Designing a nanobody against a DUF3850 domain protein

A phenylalanine in a surface loop, flanked by proline and threonine, is the most distinctive residue of this site on a DUF3850 domain-containing protein from an unclassified Chloroflexota bacterium. The binder is a nanobody of 125 residues. All structures and binding effects described here are model predictions, not experimental findings.

Target sequence: METEIYESDPFTAKKQNLLARFTSDYRFQKGDELYIHQGEGRPLKVRLIDVRVHLQDGGRLTRELLALKV

Starting nanobody: QVQLVETGGGLVQTGGSLRLSCKASGRIFRNSDMGWFRQAPGKERDFVAKIERSDGSTTYADSVKGRFTISRDNASNMVYLLMNNLKPEDTAVYYCAAVPPGEYYYSGGFYVKYWGQGTQVTVSS

Predicted structure:
Amino acid sequence: METEIYESDPFTAKKQNLLARFTSDYRFQKGDELYIHQGEGRPLKVRLIDVRVHLQDGGRLTRELLALKV
Amino acid sequence: QVQLVETGGGLVQTGGSLRLSCKASGRIFRNSDMGWFRQAPGKERDFVAKIERSDGSTTYADSVKGRFTISRDNASNMVYLLMNNLKPEDTAVYYCAAVPPGEYYYSGGFYVKYWGQGTQVTVSS
Repeated sequence: METEIYESDPFTAKKQNLLARFTSDYRFQKGDELYIHQGEGRPLKVRLIDVRVHLQDGGRLTRELLALKV
Repeated sequence: QVQLVETGGGLVQTGGSLRLSCKASGRIFRNSDMGWFRQAPGKERDFVAKIERSDGSTTYADSVKGRFTISRDNASNMVYLLMNNLKPEDTAVYYCAAVPPGEYYYSGGFYVKYWGQGTQVTVSS
């Protein structure tokens, strides 16, 4: 499943910066904590606040994850 | 204990200015991103401005950019909202807000942990 992780903002709850894009069948849940490694030192720690699954035309599933820094 | 207390609301004419103040407890202030929201009669609470604790970076809603300025005074644990060139559509109850890192509380569409009681701003035409 095509998956995108976005940073959100607690003051607006809106989707903001893209943190990661990948394909995986891993089952993410609201409340999961992730360490996102970007190759430049310490990973970014986030908590998932939303899991959005989109049924696209032709039946393909895509997924957006919203996260807050913790 | 009361965490956030807003003052400075009132009645002002179109084109006028007003400064809102928010007193926070020292613990809340030091550890939080701070902000302002507003709620007009019959409408949902809307984001106005925030100021980050780490570097003082500011963010504004499009409807107030260039007219409103958020600032913080670490010595007094105060957050301010200077509102210039006020318009009737700025009429609302204004709320101080605080979000300590990792301390999120979902309510009303936002993840704000602490709210003040609000102060009324009325802009007459």

Numbering runs sequentially along each chain, without an antibody scheme. The target's phenylalanine, Phe11, belongs to a loop running through Asp9 to Ala13. Nearby are its strand residues Arg47, Ile49, Leu68 and Lys69, followed by Val70.

The nanobody surrounds Phe11 with framework residues Phe37 and Phe47 and with residues from its three binding loops: Asp33 in CDR1, Lys50 in CDR2, and Val99 and Phe110 in CDR3. Lys50 also forms a salt bridge with target Asp9, while Tyr104 and Tyr111 of CDR3 lie against target Pro10 and Leu68. Each round mutates the baseline, the best nanobody so far.

1. The first variant has arginine in place of Ser107 and isoleucine in place of Val112, both in CDR3. It is predicted to bind less strongly than the starting design, which remains the baseline. Ser107 has no lasting contact with the target, and Val112 only grazes target Pro10 and Phe11. The variant cannot be docked reliably, so the cost cannot be traced to either larger side chain.

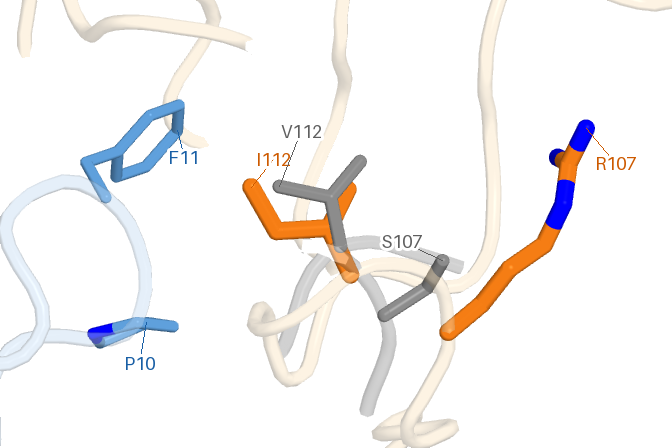
Isoleucine in place of Val112 and arginine in place of Ser107, with target Pro10 and Phe11; in close-ups, old side chains are gray, new ones orange and target residues blue. Each close-up shows one of several predicted models, with close polar atoms joined by dashes; a bond that most other predictions lack is treated as absent in the text.

2. Proline goes in place of Gly109 and asparagine in place of Tyr111, both in CDR3. Predicted binding is better than the baseline's, and both mutations are carried forward. Asn111 keeps the backbone-to-backbone hydrogen bond with target Pro10 and the packing on Pro10 and Leu68, but gives up Ala13 and Ile49. Pro109 just brushes Ala13. Meanwhile, the nanobody's unchanged Tyr106 settles onto target Arg47, Ile49 and Leu68. The smaller asparagine may make room for that ring, and proline may stiffen the loop, but their contributions cannot be separated.

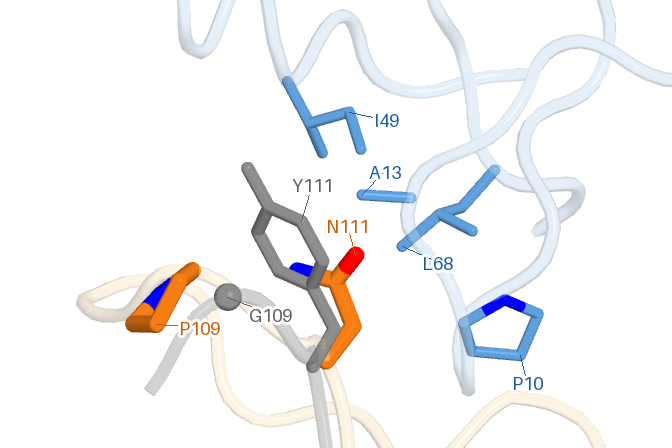
Asparagine in place of Tyr111 and proline in place of Gly109, with target Pro10, Ala13, Ile49 and Leu68.

3. Carrying phenylalanine in place of both Tyr106 and Asn111, the nanobody forms a much weaker modelled interaction than the baseline does. The contacts offer little explanation: Phe106 packs on the same target residues as the tyrosine, and Phe111 keeps the bond to target Pro10 while adding Ile49. The missing hydroxyl at 106 may matter, or the two rings may compete for one patch.

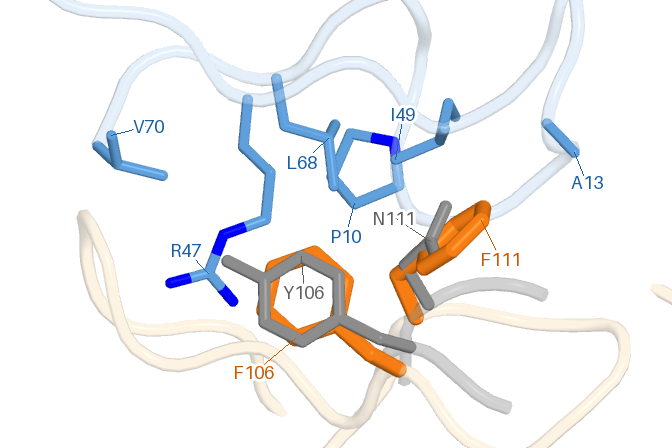
Phenylalanine in place of Tyr106 and Asn111, with target Pro10, Arg47, Ile49 and Leu68.

4. With isoleucine in place of Asp33 and tryptophan in place of Tyr104, the variant is expected to bind far less strongly. In the baseline, Asp33 rests against target Phe11, while Tyr104 packs on target Pro10 and Leu68 and hydrogen-bonds to the backbone of Lys69. No dependable complex emerges for the variant. Tryptophan's larger ring may fit poorly, though the isoleucine could equally be responsible.

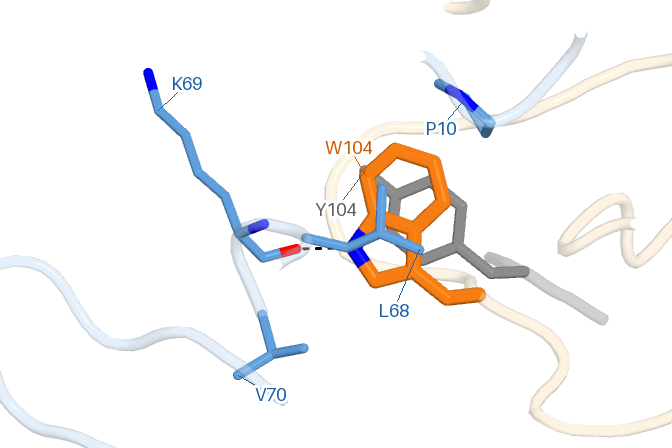
Tryptophan in place of Tyr104, with target Pro10, Leu68, Lys69 and Val70.

5. Lysine goes in place of Asn31 in CDR1, and tyrosine in place of Arg53 in CDR2. Computed binding is better than the baseline's, and this variant becomes the new baseline. Neither position holds a steady contact with the target before or after, so contacts do not explain the gain. An indirect effect on loop shape is possible.

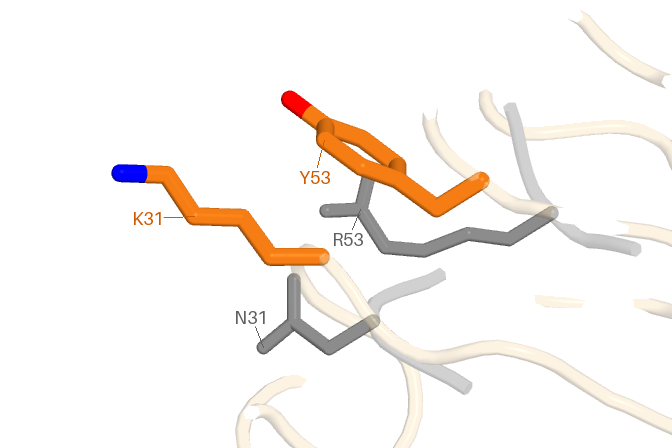
Lysine in place of Asn31 and tyrosine in place of Arg53, with no target residue near enough to draw.

6. Carrying only lysine in place of Tyr106, the nanobody forms a predicted interaction far weaker than the baseline's, and its position on the target becomes uncertain. Tyrosine lays a flat ring over target Arg47, Ile49 and Leu68. A flexible lysine probably covers this largely nonpolar patch poorly, and its positive charge may be repelled by the arginine.

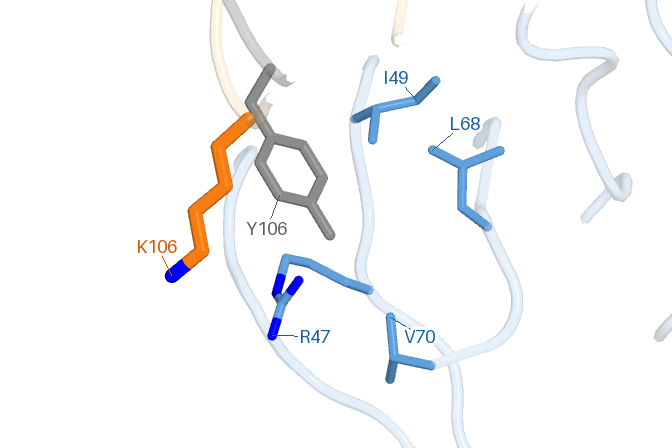
Lysine in place of Tyr106, with target Arg47, Ile49, Leu68 and Val70.

7. The variant with leucine in place of Tyr104 is predicted to bind much less strongly. It has no trustworthy docked structure. Leucine is hydrophobic enough for target Pro10 and Leu68, but lacks the ring and has no side-chain group to hydrogen-bond with the Lys69 backbone. Since this mutation stands alone, it suggests that position 104 needs more than hydrophobicity.

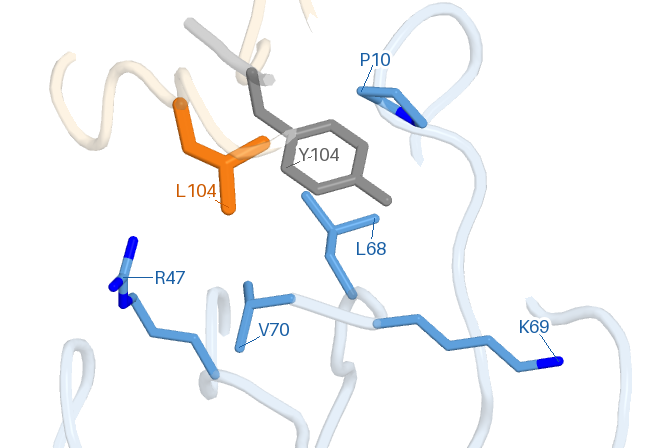
Leucine in place of Tyr104, with target Pro10, Leu68, Lys69 and Val70.

8. Arginine goes in place of Ala97, at the base of CDR3, and leucine in place of Phe110. Modelled binding is far worse than the baseline's, with no settled arrangement of the two proteins. Ala97 lies at the edge of target Phe11, and Phe110 packs on Phe11 and Thr12. A long, charged arginine could crowd this pocket, while leucine would take away one of its aromatic walls.

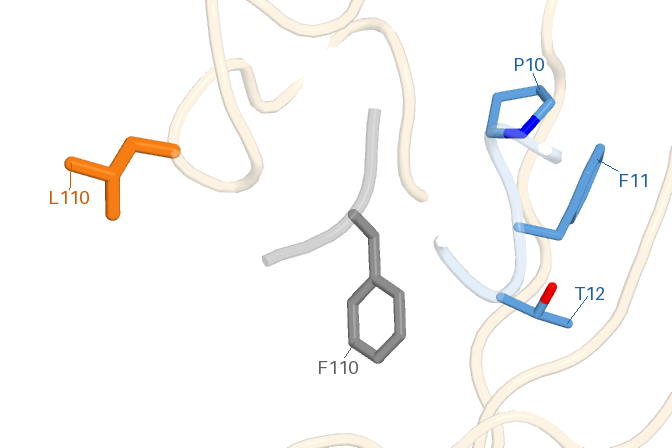
Leucine in place of Phe110, laid onto the baseline's pose, with target Pro10, Phe11 and Thr12.

9. Carrying aspartate in place of Gly102 in CDR3 and histidine in place of Tyr106, the nanobody is expected to interact much more weakly. The complex is too uncertain for new contacts to be read. Gly102 only skims target Lys69, and replacing it may restrict the loop's backbone. Histidine keeps a ring, but a smaller, more polar one that may suit target Ile49 and Leu68 less well.

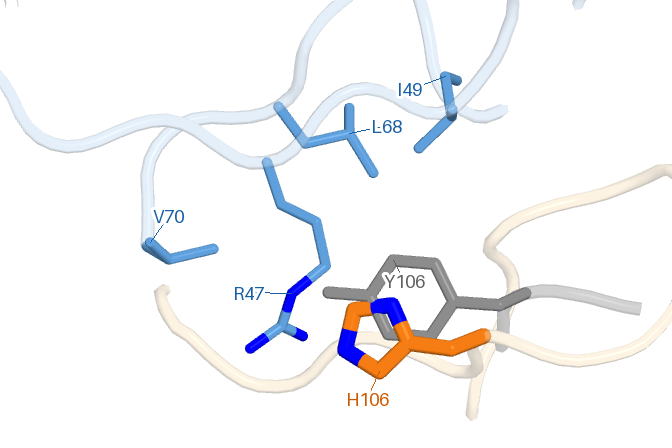
Histidine in place of Tyr106, with target Arg47, Ile49, Leu68 and Val70.

10. With phenylalanine in place of Tyr104 and aspartate in place of Asn111, the variant is predicted to bind far less strongly and cannot be placed reliably. Both mutations nearly preserve shape. However, phenylalanine lacks the hydroxyl that presumably bonds to the backbone of target Lys69, and aspartate brings a charge to nonpolar target Pro10 and Leu68. Either could account for the loss.

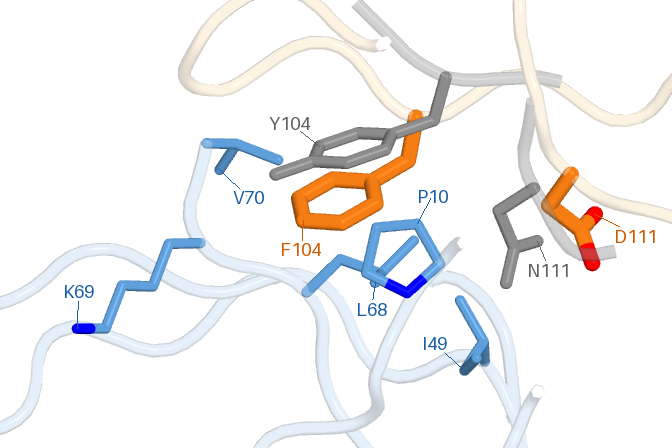
Phenylalanine in place of Tyr104 and aspartate in place of Asn111, laid onto the baseline's pose, with target Pro10, Leu68 and Lys69.

11. With proline in place of Asp33 as the sole mutation, computed binding is worse than the baseline's. Proline packs on target Phe11 just as aspartate does, so the contacts leave the loss unexplained. Its constrained backbone, or the removal of aspartate's charge, may unsettle this side of the pocket.

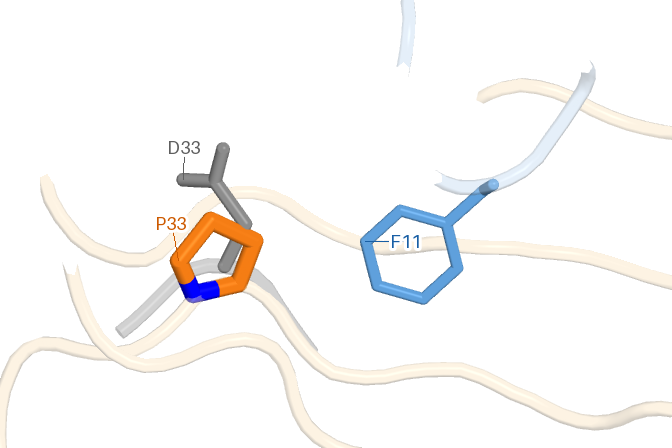
Proline in place of Asp33, with target Phe11.

12. Carrying methionine in place of Asp33 and leucine in place of Val112, the nanobody forms a much weaker predicted interaction. Both original residues pack on target Phe11 in the current baseline, whereas the variant finds no convincing fit. Hydrophobic side chains generally suit a phenyl ring, but these are longer than those they replace and may take up its space.

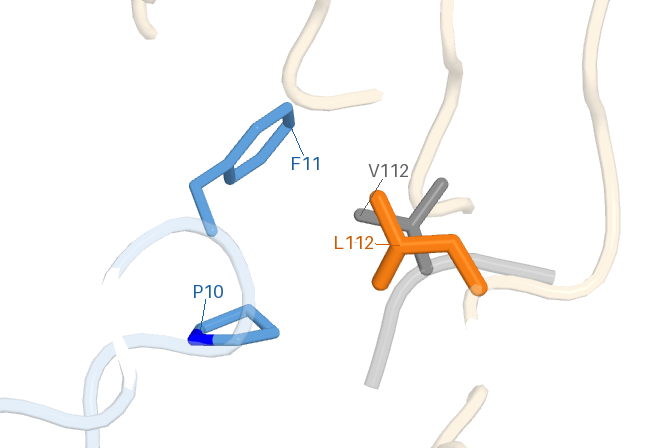
Leucine in place of Val112, laid onto the baseline's pose, with target Pro10 and Phe11.

13. The variant with valine in place of Tyr104 is expected to bind far less strongly, and its docking is unreliable. Short, branched valine probably cannot span target Pro10 and Leu68, and its side chain cannot bond to the Lys69 backbone. This agrees with the result for leucine.

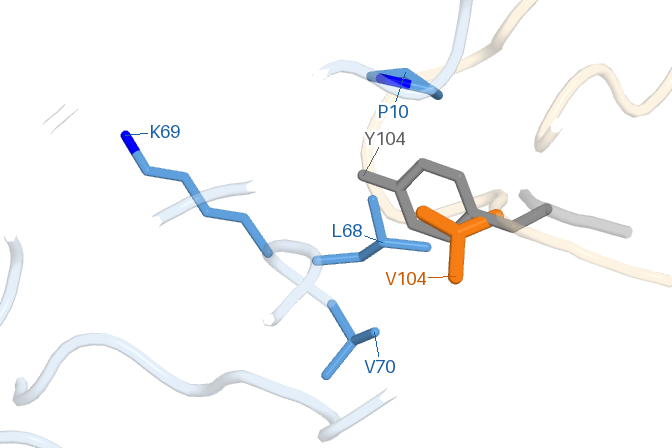
Valine in place of Tyr104, laid onto the baseline's pose, with target Pro10, Leu68, Lys69 and Val70.

14. Tyrosine goes in place of Asp33 and arginine in place of Gly35, both in CDR1. Predicted binding is much worse than the baseline's, and no clear binding mode remains. Gly35 makes only a glancing contact with target Phe11, but its lack of a side chain may be what leaves room for the ring. Either bulky replacement could fill that room.

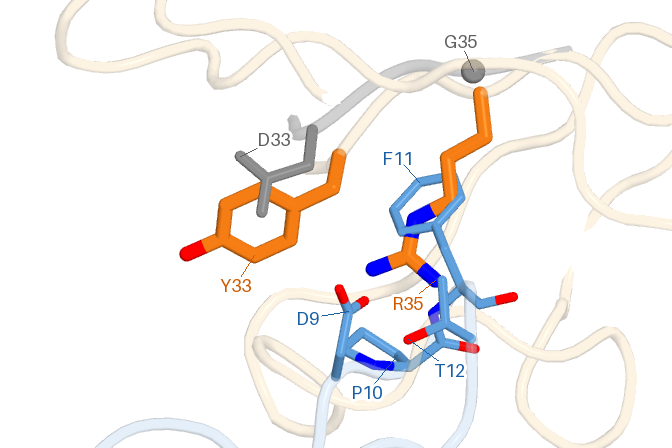
Arginine in place of Gly35 and tyrosine in place of Asp33, laid onto the baseline's pose, with target Asp9, Pro10, Phe11 and Thr12.

15. Carrying isoleucine in place of Tyr104 and leucine in place of Phe110, the nanobody forms a far weaker modelled interaction, with uncertain geometry. The mutations remove one ring from target Pro10 and Leu68 and another from Phe11 and Thr12. Since other aliphatic residues at 104 are costly on their own, this round says little about Leu110.

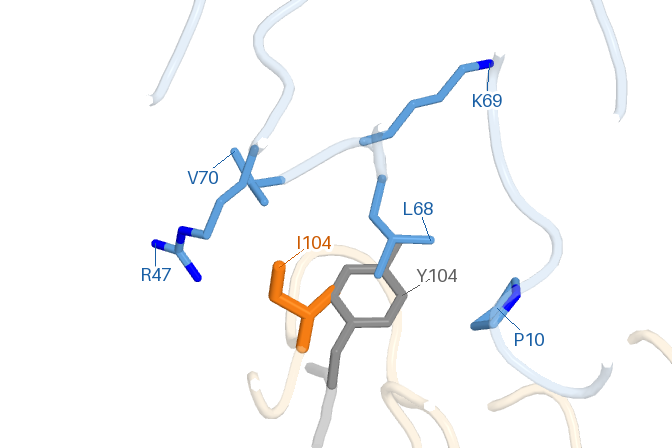
Isoleucine in place of Tyr104, with target Pro10, Leu68, Lys69 and Val70.

16. With tyrosine in place of Phe110 and threonine in place of Asn111, the variant is predicted to bind less strongly. Tyr110 loses steady contact with target Phe11 and Thr12, while Thr111 still packs on Pro10 and Leu68 and hydrogen-bonds to the Pro10 backbone. The rest of CDR3 rearranges: Tyr106 leaves target Ile49 for Val70 and takes over the Lys69 backbone bond from Tyr104, and Val112 comes off Phe11. The looser enclosure of Phe11 plausibly explains the loss, whichever mutation causes it.

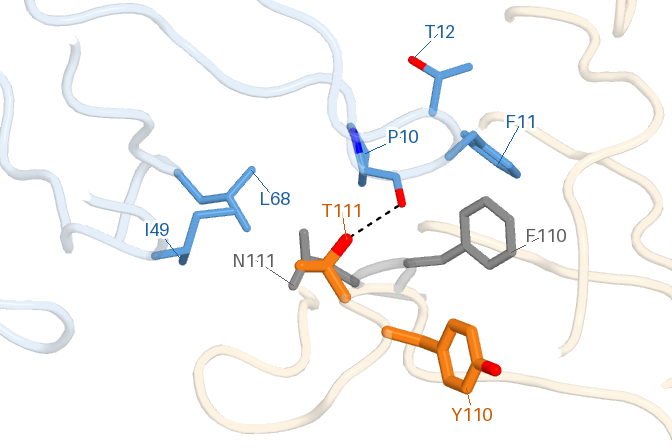
Threonine in place of Asn111 and tyrosine in place of Phe110, with target Pro10, Phe11, Thr12 and Leu68.

17. With glycine in place of Tyr105 in CDR3, computed binding is better than the baseline's, and the mutation is kept. Neither residue touches the target consistently, so no direct contact accounts for the gain. Position 105 lies between Tyr104 and Tyr106, and glycine's backbone freedom may let those two rings seat more comfortably.

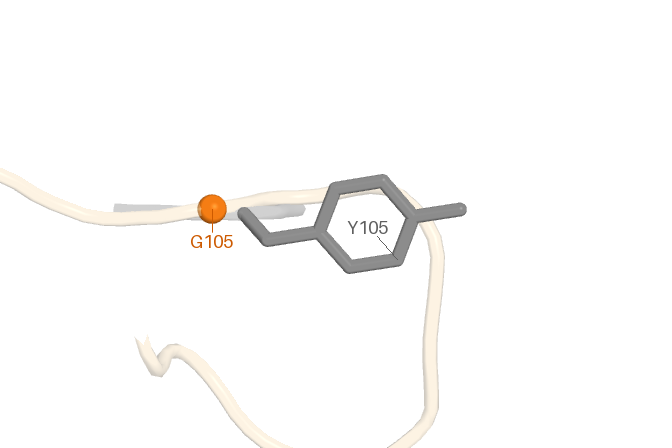
Glycine in place of Tyr105, with no target residue near enough to draw.

18. Carrying aspartate in place of Gly35 and isoleucine in place of Ala97, the nanobody is expected to interact much more weakly than the baseline, and it cannot be positioned with confidence. Both original residues are tiny and only graze target Phe11. Added bulk probably narrows the pocket, and aspartate would also put a charge beside the ring.

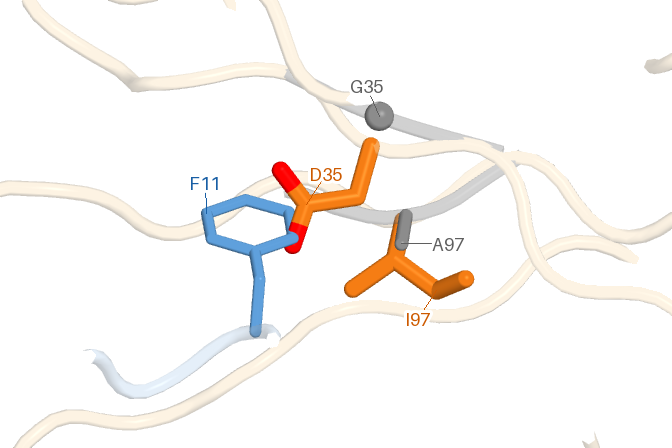
Isoleucine in place of Ala97 and aspartate in place of Gly35, laid onto the baseline's pose, with target Phe11.

The best design overall is that of round 17, carrying Lys31, Tyr53, Gly105, Pro109 and Asn111. It is predicted to bind far better than the starting nanobody, although its modelled interface is only moderately certain.

Final nanobody: QVQLVETGGGLVQTGGSLRLSCKASGRIFRKSDMGWFRQAPGKERDFVAKIEYSDGSTTYADSVKGRFTISRDNASNMVYLLMNNLKPEDTAVYYCAAVPPGEYGYSGPFNVKYWGQGTQVTVSS

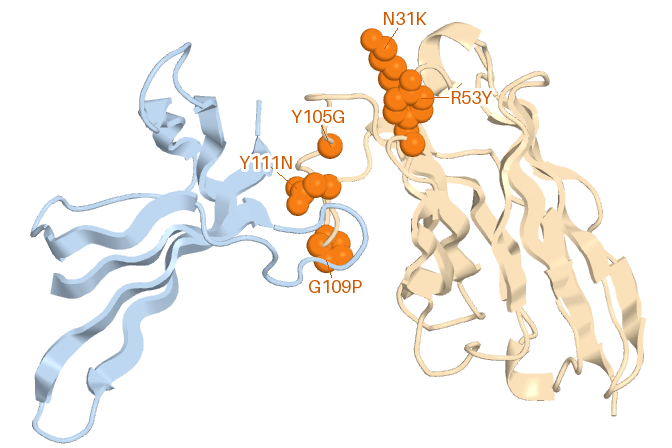
The final complex, with the target pale blue, the nanobody pale orange and side chains that differ from the start as orange spheres.

The predictions favor a close-fitting pocket for target Phe11, lined by the nanobody's Asp33, Phe37, Phe47, Lys50, Val99, Phe110 and Val112, with Lys50 also pairing with target Asp9. Of these, Phe37, Phe47, Lys50 and Val99 are never varied. Every variant that enlarges position 35, 97 or 112, or replaces Phe110, fares worse, though always alongside a second mutation.

Across the target's strands, the predictions favor two tyrosines. In the final design, Tyr104 packs on target Pro10, Leu68, Lys69 and Val70 and bonds to the Lys69 backbone, while Tyr106 covers target Arg47, Ile49 and Leu68 and hydrogen-bonds to Arg47. They are best accompanied by glycine at 105, proline at 109 and a small, neutral asparagine at 111, whose backbone bonds to target Pro10. The changes to avoid are aliphatic residues at 104, lysine at 106, proline at 33, and added bulk or charge around target Phe11.